Researcher: The target is DASH complex subunit DAD3 from Glomeromycetes: MALQTTEIYTSSSLENDVLLEYERLVSNIDRLNQTITRLNTTDVLVLIDKLRALEKKVGLVYTLFKASVYSLVTADQ

The starting design is a 75-residue minibinder: MSELRVFLRAMDADQLRRMQRAFVVIRAAIRDLLPAVRRMGNEELEEEMEELERTVDRLIDLFERLIEARARAAS

A model of the two together, with the target as the first chain:
């Protein structure tokens, strides 16, 4: 059964995958912003408010990370 | 990025689900934008928006798997 221990550690492997994918998300958003800035067109201007709203939603994910930990530490059980 | 690992490790199942729901909202926002992006006809922008959707979709799946894996470990 010792040969099976790596399969039991999937939670730690999944945590690594989440962190890597979140880094990819941040990079994707950054690249998108650069592309939008280069494309100075009427169609892009129409989309700007919606794209800014999307950026804010992604930014709120980081706030949820922090809020979840602060809730645990502050004993607001 | 070590801060995020600490945050993620400390979350219980309800908090992980709340995070997953935030990504579901983000995915819906991306899908709402995709038709307008496609109408622009810019291949670079289209590919970047589609990649963004795929990344968010993978995060939703990873959170589901993480919730399940922690439930098994807690039994």
């Amino acid at each position: 059964m010792a040969l099976q221990t790596t399969e039991i550690y999937t939670s730690s492997s999944l945590e690594n995958d989440v962190l890597l994918e979140y880094e990819r998300l941040v990079s994707n958003i950054d690249r998108l912003n650069q592309t939008i800035t280069r494309l100075n067109t009427t169609d892009v201007l129409v989309l700007i408010d919606k794209l800014r709203a999307l950026e804010k939603k992604v930014g709120l994910v980081y706030t949820l990370f922090k809020a979840s930990v602060y809730s645990l530490v502050t004993a607001d059980q | 990025m070590s801060e995020l690992r600490v945050f993620l490790r400390a979350m219980d199942a309800d908090q992980l689900r709340r995070m997953q729901r935030a990504f579901v909202v983000i995915r819906a926002a991306i899908r709402d934008l995709l038709p307008a992006v496609r109408r622009m006809g810019n291949e670079e922008l289209e590919e970047e928006m589609e990649e963004l959707e795929r990344t968010v979709d993978r995060l939703i799946d990873l959170f589901e798997r993480l919730i399940e894996a922690r439930a098994r470990a807690a039994s």

Where do they meet?

Modeller: The binder's three helices lie along a mostly helical stretch of the target. Helix 1 meets target E15, L19 and F65, helix 2 follows the target from D43 to around S68, and helix 3 covers target S11 to L39. All structures and binding outcomes here come from computation, and none has been measured.

Researcher: The first step is F7Q. Binder F7, in helix 1, rests against target F65, K66 and V69. Would the variant bind less well than the starting design?

Modeller: No, it is predicted to bind about as well. Q7 keeps target F65 and V69 but loses K66, while several other contacts shift. The ring seems dispensable, and the starting design remains the current lead.

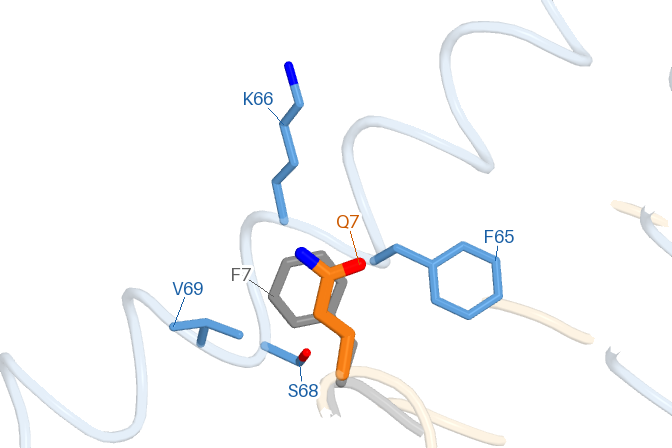
F7Q beside target F65, K66, S68 and V69, with the old side chain gray, the new one orange and target residues blue. Each close-up shows one of several predicted models, with close polar atoms joined by dashes; the text counts only contacts that most of the models share.

Researcher: Binder E51, in helix 3, forms a salt bridge with target R31. If we make E51H, do we lose affinity?

Modeller: No, predicted affinity is kept. H51 gives up the bridge and lies against target N28, which suggests that the charge pair adds little. The mutation is not adopted.

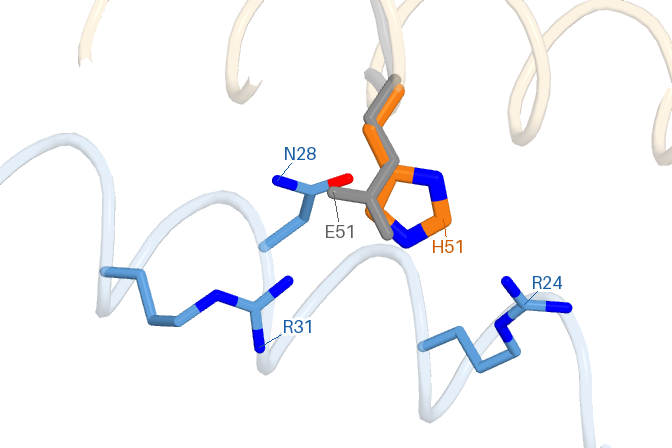
E51H with target R24, N28 and R31.

Researcher: One turn along, binder T55 touches target E21, R24 and L25 and hydrogen-bonds to N28. Is T55I expected to increase affinity?

Modeller: No change is expected. Isoleucine touches the same residues without the hydrogen bond, so added nonpolar contact may offset the missing hydroxyl. T55 stays.

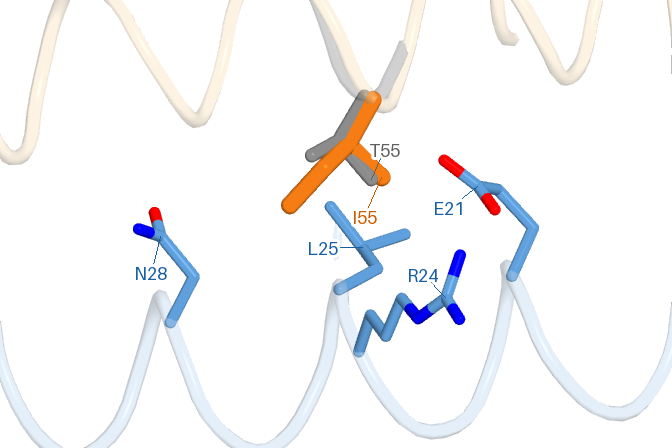
T55I with target E21, R24, L25 and N28.

Researcher: Back at binder F7, against target F65, K66 and V69, would you expect F7W to help engagement?

Modeller: No, modelled engagement seems unaffected. Tryptophan keeps those neighbours and also reaches target Y62. Since glutamine ties too, side-chain size appears to matter little here, and F7 remains.

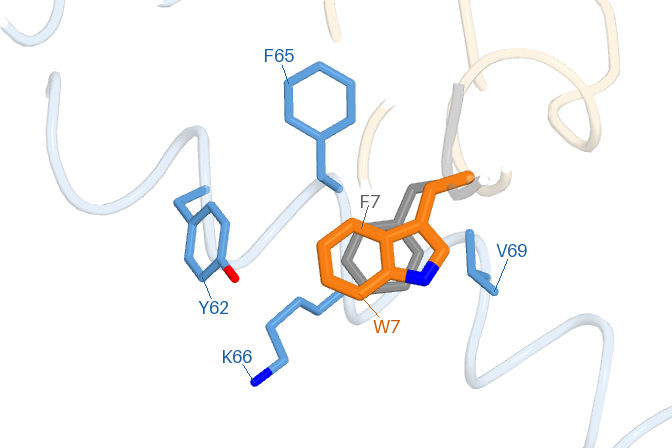
F7W with target Y62, F65, K66 and V69.

Researcher: M1S and N42Y come together. Binder M1, at the chain's start, touches target E23, and binder N42, in the loop between helices 2 and 3, touches target L39. If built, would this variant beat the current lead?

Modeller: Most likely yes, by the prediction, and both mutations are carried forward. S1 only grazes target L19 and E23. Y42 lies against target L39, D43 and V44 and hydrogen-bonds to T41 and D43, while binder F23 gains target Y22 and L25. Tyrosine offers both a broad ring and a hydroxyl, a plausible source of the gain, but neither mutation is tested alone.

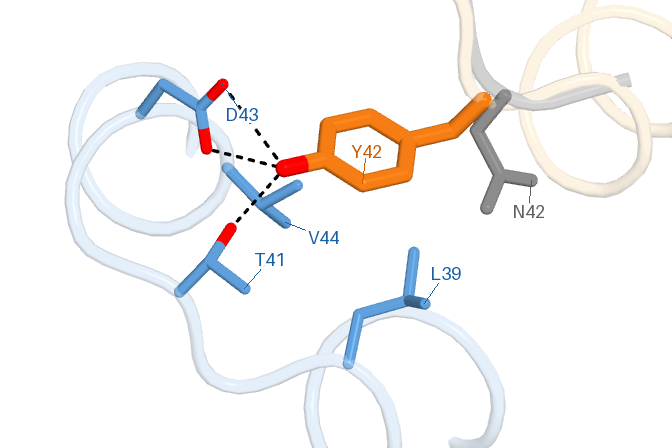
N42Y with target L39, T41, D43 and V44.

Researcher: Binder L52, in helix 3, contacts target I29. How does L52G alter the interaction?

Modeller: The predicted interaction is enhanced, making this the current lead. G52 scarcely reaches target L25 and N28. Around it, binder L45 gains target I36, binder E48 gains a backbone hydrogen bond to target N28, and binder E51 recovers its bridge to target R31. Binder T55 loses its bond to target N28, and binder E48 its packing against target T35. Glycine usually destabilizes helices, but removing bulk may let this one settle better against the target.

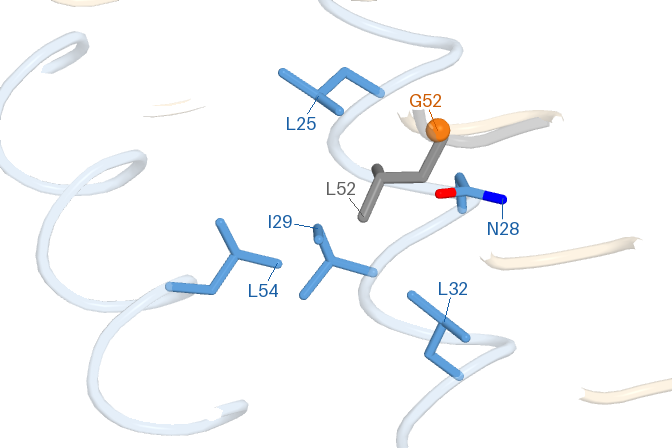
L52G with target L25, N28, I29, L32 and L54.

Researcher: Now R5E with A29P. Binder R5 hydrogen-bonds to target N16 and touches L19, while binder A29, in helix 2, touches target K57. Would this variant bind less well than the current lead?

Modeller: Yes, weaker binding is predicted, so it is dropped. E5 keeps target L19 but loses the N16 bond, and P29 merely brushes target L54. Binder Y42 also loses its bond to target D43. The charge reversal could be responsible, as could proline distorting helix 2.

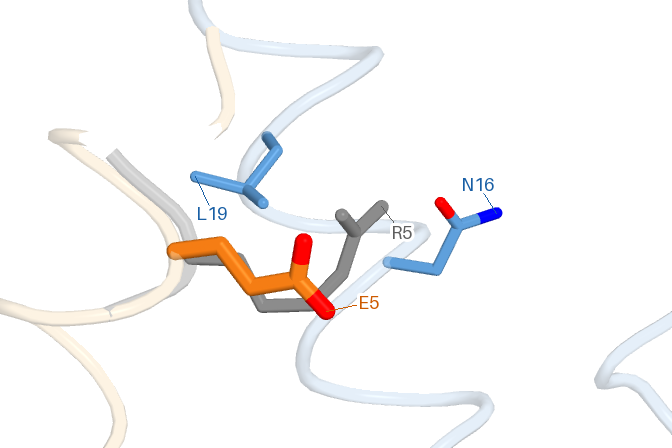
R5E with target N16 and L19.

Researcher: Binder M11, in the loop after helix 1, touches target F65 and S68. Binder Y42 contacts target L39, T41, D43 and V44. If we make M11F and Y42M, do we lose affinity?

Modeller: Yes, predicted affinity falls sharply, and both are discarded. F11 keeps the same neighbours. M42 touches target D43, V44 and L47, but loses L39 and the hydrogen bonds to T41 and D43. Losing those bonds is a plausible cause, though a rigid ring at position 11 may contribute.

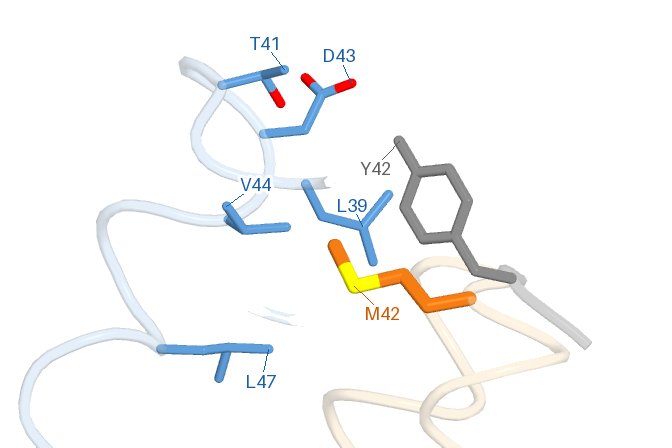
Y42M with target L39, T41, D43, V44 and L47.

Researcher: Binder E48, in helix 3, touches target R31 and L32, hydrogen-bonds to T35 and has a backbone bond to N28. Is E48Q expected to increase affinity?

Modeller: No change is expected. Glutamine reproduces all those contacts, suggesting that the negative charge is unnecessary even beside target R31. E48 stays.

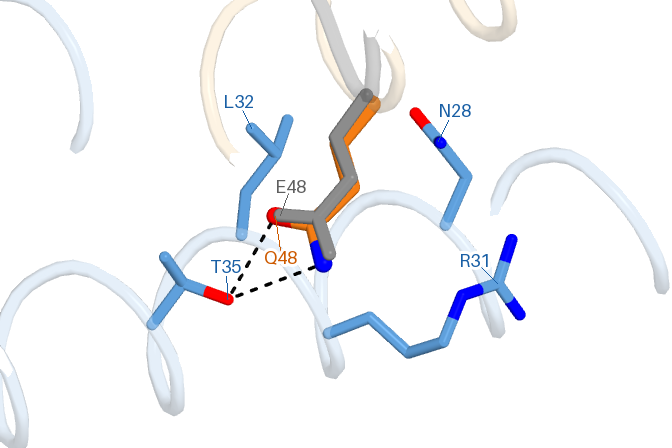
E48Q with target N28, R31, L32 and T35.

Researcher: Would you expect M11Y alone to help, replacing the binder methionine that lies against target F65 and S68?

Modeller: No, it is predicted to hinder engagement, so M11 stays. Y11 makes only glancing contact with target L64, F65 and S68. Binder F7 loses its backbone bond to target S68, and binder M19 loses target V61. Flexible methionine probably fits here better than an aromatic ring, which could also explain part of the loss in the pair containing M11F.

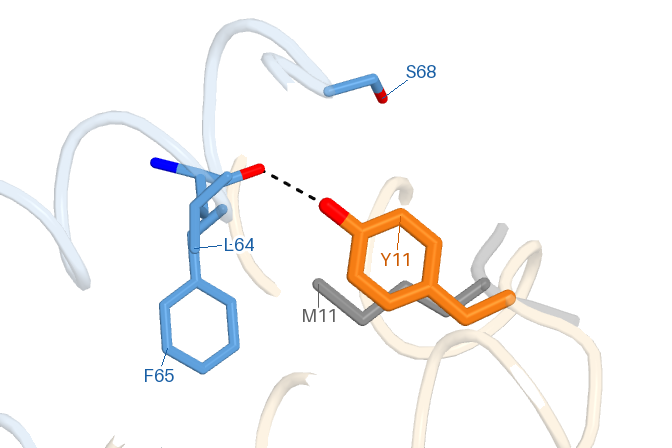
M11Y with target L64, F65 and S68.

Researcher: E51F replaces the binder glutamate paired with target R31. Assuming it were built, would it beat the current lead?

Modeller: Probably not; they are predicted to be even. F51 rests against target R24 and N28 instead. As with histidine, the salt bridge looks replaceable, and the lead is unchanged.

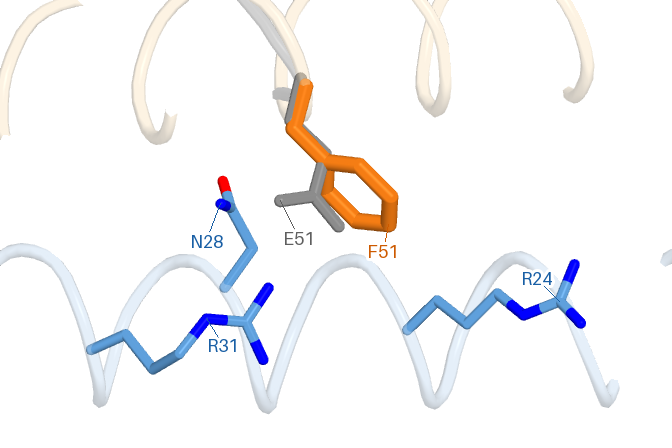
E51F with target R24, N28 and R31.

Researcher: Binder R18, in helix 2, lies against target L64. What does R18M do to the interaction?

Modeller: It leaves the modelled interaction unaltered and is not kept. M18 still touches target L64, so the contact probably relies on the side chain's nonpolar length more than its charge.

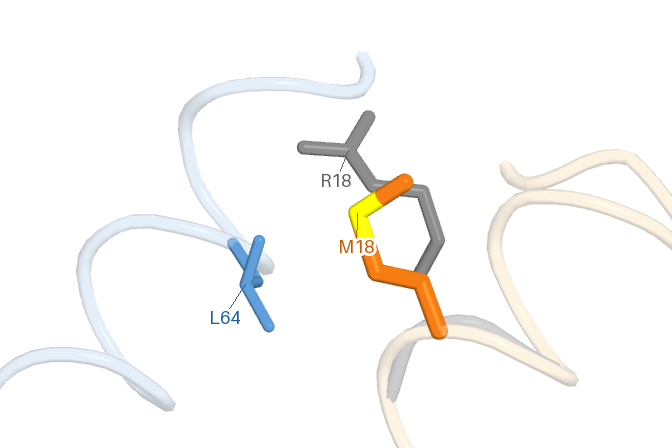
R18M with target L64.

Researcher: This step pairs M19L with L45A. Binder M19, in helix 2, touches target V61, L64 and F65, and binder L45, in helix 3, touches target T35 and I36. Would the variant bind less well?

Modeller: Yes, less well in the prediction, so neither is kept. L19 retains its neighbours, whereas A45 hardly reaches target L32, T35 and I36. The loss comes despite a new salt bridge from binder D32 to target K50. Reduced packing at position 45 is the likelier cause, although M19L cannot be cleared.

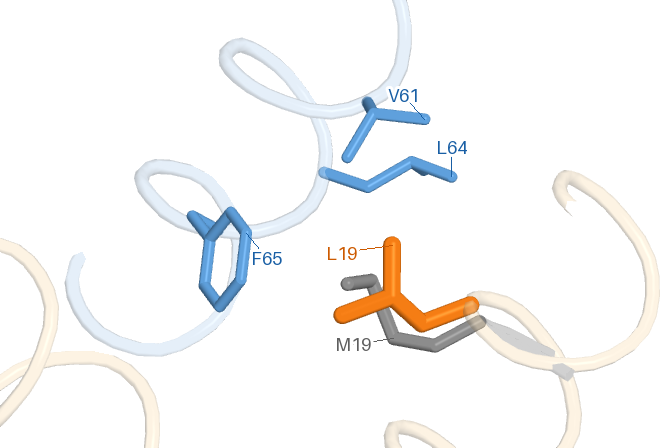
M19L with target V61, L64 and F65.

Researcher: Return to binder E48, beside target N28, R31 and L32 and hydrogen-bonded to T35. Does E48L cost affinity?

Modeller: No, computed affinity holds. L48 keeps the backbone bond to target N28 and lies against R31, L32 and T35. Binder E44 now hydrogen-bonds to target T35, which may compensate, though binder L45 loses target I36. The lead stands.

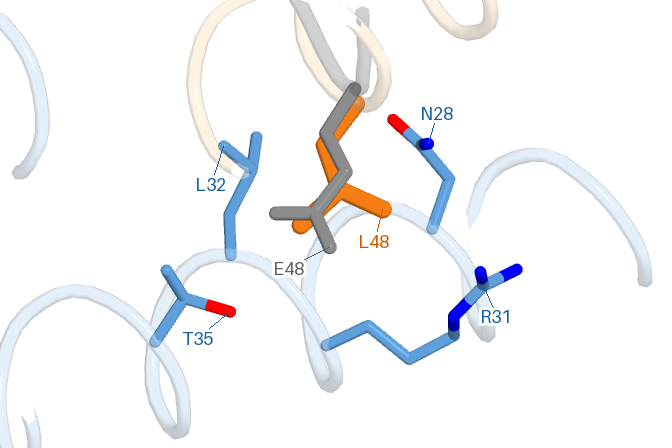
E48L with target N28, R31, L32 and T35.

Researcher: E48F replaces that same glutamate, together with V56L, where the binder's helix 3 valine touches target L25. Is an increase in affinity expected?

Modeller: No, a decrease is expected, and the pair is set aside. F48 makes the contacts that leucine does, and L56 still touches target L25. Despite gains elsewhere, binder Y42 loses its bond to target D43, binder L45 loses target I36, and binder T55 loses target R24. Extra bulk at either position may displace helix 3.

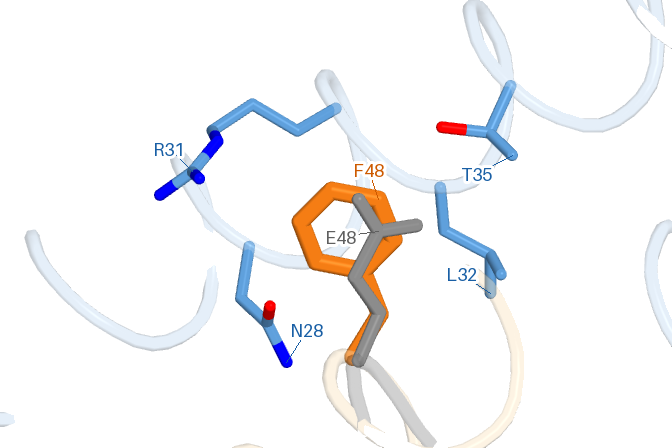
E48F with target N28, R31, L32 and T35.

Researcher: Binder A29 sits against target K57. Would you expect A29W to help engagement?

Modeller: No, it is expected to hinder it, so A29 remains. W29 touches target K50, A53, L54 and K57 and hydrogen-bonds to the backbone of K50. These added contacts do not explain the decline.

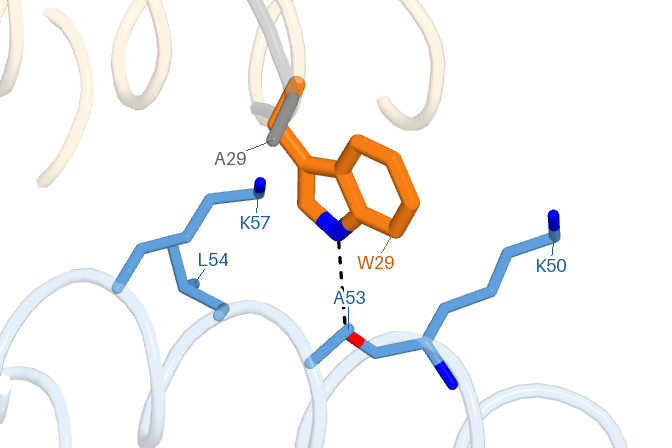
A29W with target K50, A53, L54 and K57.

Researcher: L45S changes the binder leucine that meets target T35 and I36. If built, would it beat the current lead?

Modeller: Probably not; it is predicted to fall far short, and L45 stays. S45 only skims target L32 and T35. Nearby, binder M40 loses target D43 and V44, and binder Y42 loses its bond to target T41. A small polar residue seems unable to fill this nonpolar spot or support the neighbouring loop, consistent with the pair containing L45A.

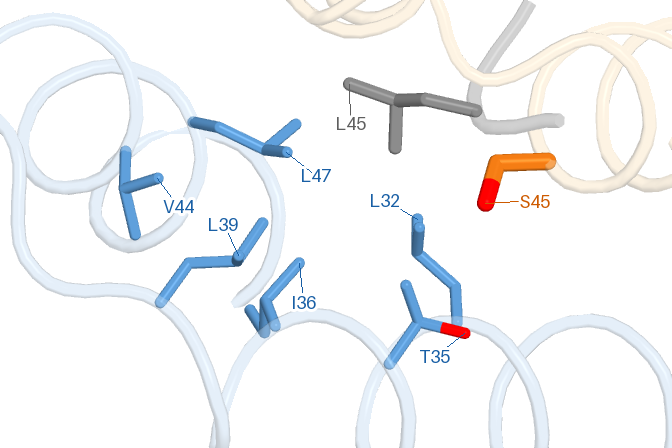
L45S with target L32, T35, I36, L39, V44 and L47.

Researcher: Binder R9, in helix 1, forms a salt bridge with target E15. How does R9K alter the interaction?

Modeller: The predicted interaction is about the same. Lysine preserves the bridge, so either positive side chain seems to serve. R9 is retained.

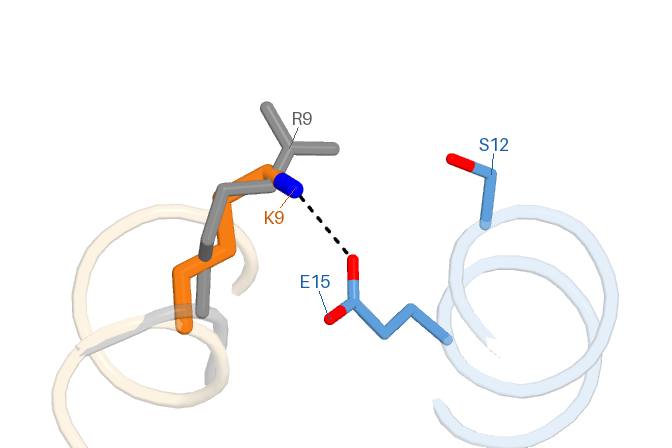
R9K with target S12 and E15.

Researcher: Binder L66, in helix 3, touches target S11, L14 and E15. Would L66Q bind less well than the current lead?

Modeller: No, about as well in the model, and it is not adopted. Q66 has only faint contact with those residues, but binder R5 gains a salt bridge to target E15. That may compensate, or the leucine may simply contribute little.

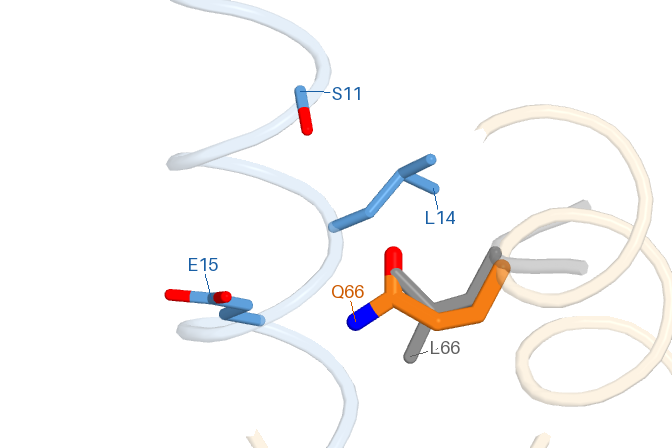
L66Q with target S11, L14 and E15.

Researcher: Which design is best overall?

Modeller: The one carrying M1S, N42Y and L52G, which has a confidently modelled interface and is predicted to bind better than the start: SSELRVFLRAMDADQLRRMQRAFVVIRAAIRDLLPAVRRMGYEELEEEMEEGERTVDRLIDLFERLIEARARAAS

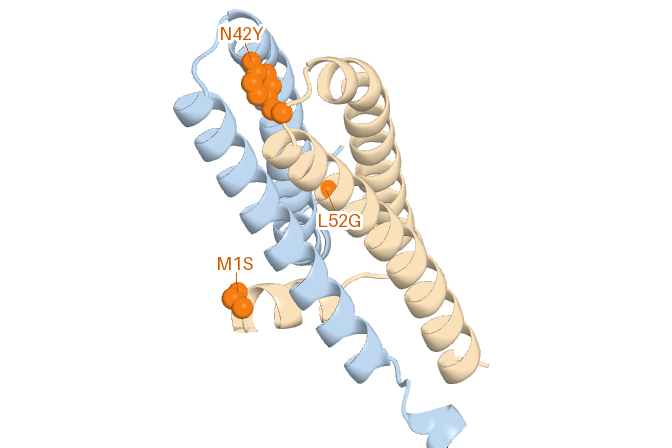
The final complex, with the target pale blue, the binder pale orange and the side chains that differ from the start as orange spheres.

Researcher: What does this target want from a binder?

Modeller: The predictions favor a substantial nonpolar side chain at binder position 45, against target T35 and I36, and glycine over leucine at binder position 52. They also favor the design with binder Y42, which packs and hydrogen-bonds around target T41 and D43, though that position only changes in paired mutations.

The rest of the modelled interface is largely a nonpolar strip: binder L4, L8, M11 and M19 surround target F65, and binder F23 and L59 meet target Y22 and L25. Most of these are not varied, so their importance is inferred from contacts. Binder positions 7, 9, 18, 51, 55 and 66 accept the replacements tried without predicted gain, and position 48 accepts glutamine or leucine.

In the binder, the predictions disfavor serine at 45 strongly, and also tyrosine at 11 and tryptophan at 29, where flexible methionine and small alanine fare better. M11F with Y42M is strongly disfavored as a pair, and R5E with A29P, M19L with L45A, and E48F with V56L also fall behind. Overall, they favor preserving the fit around binder positions 42 and 45 over adding bulk just to make more contacts.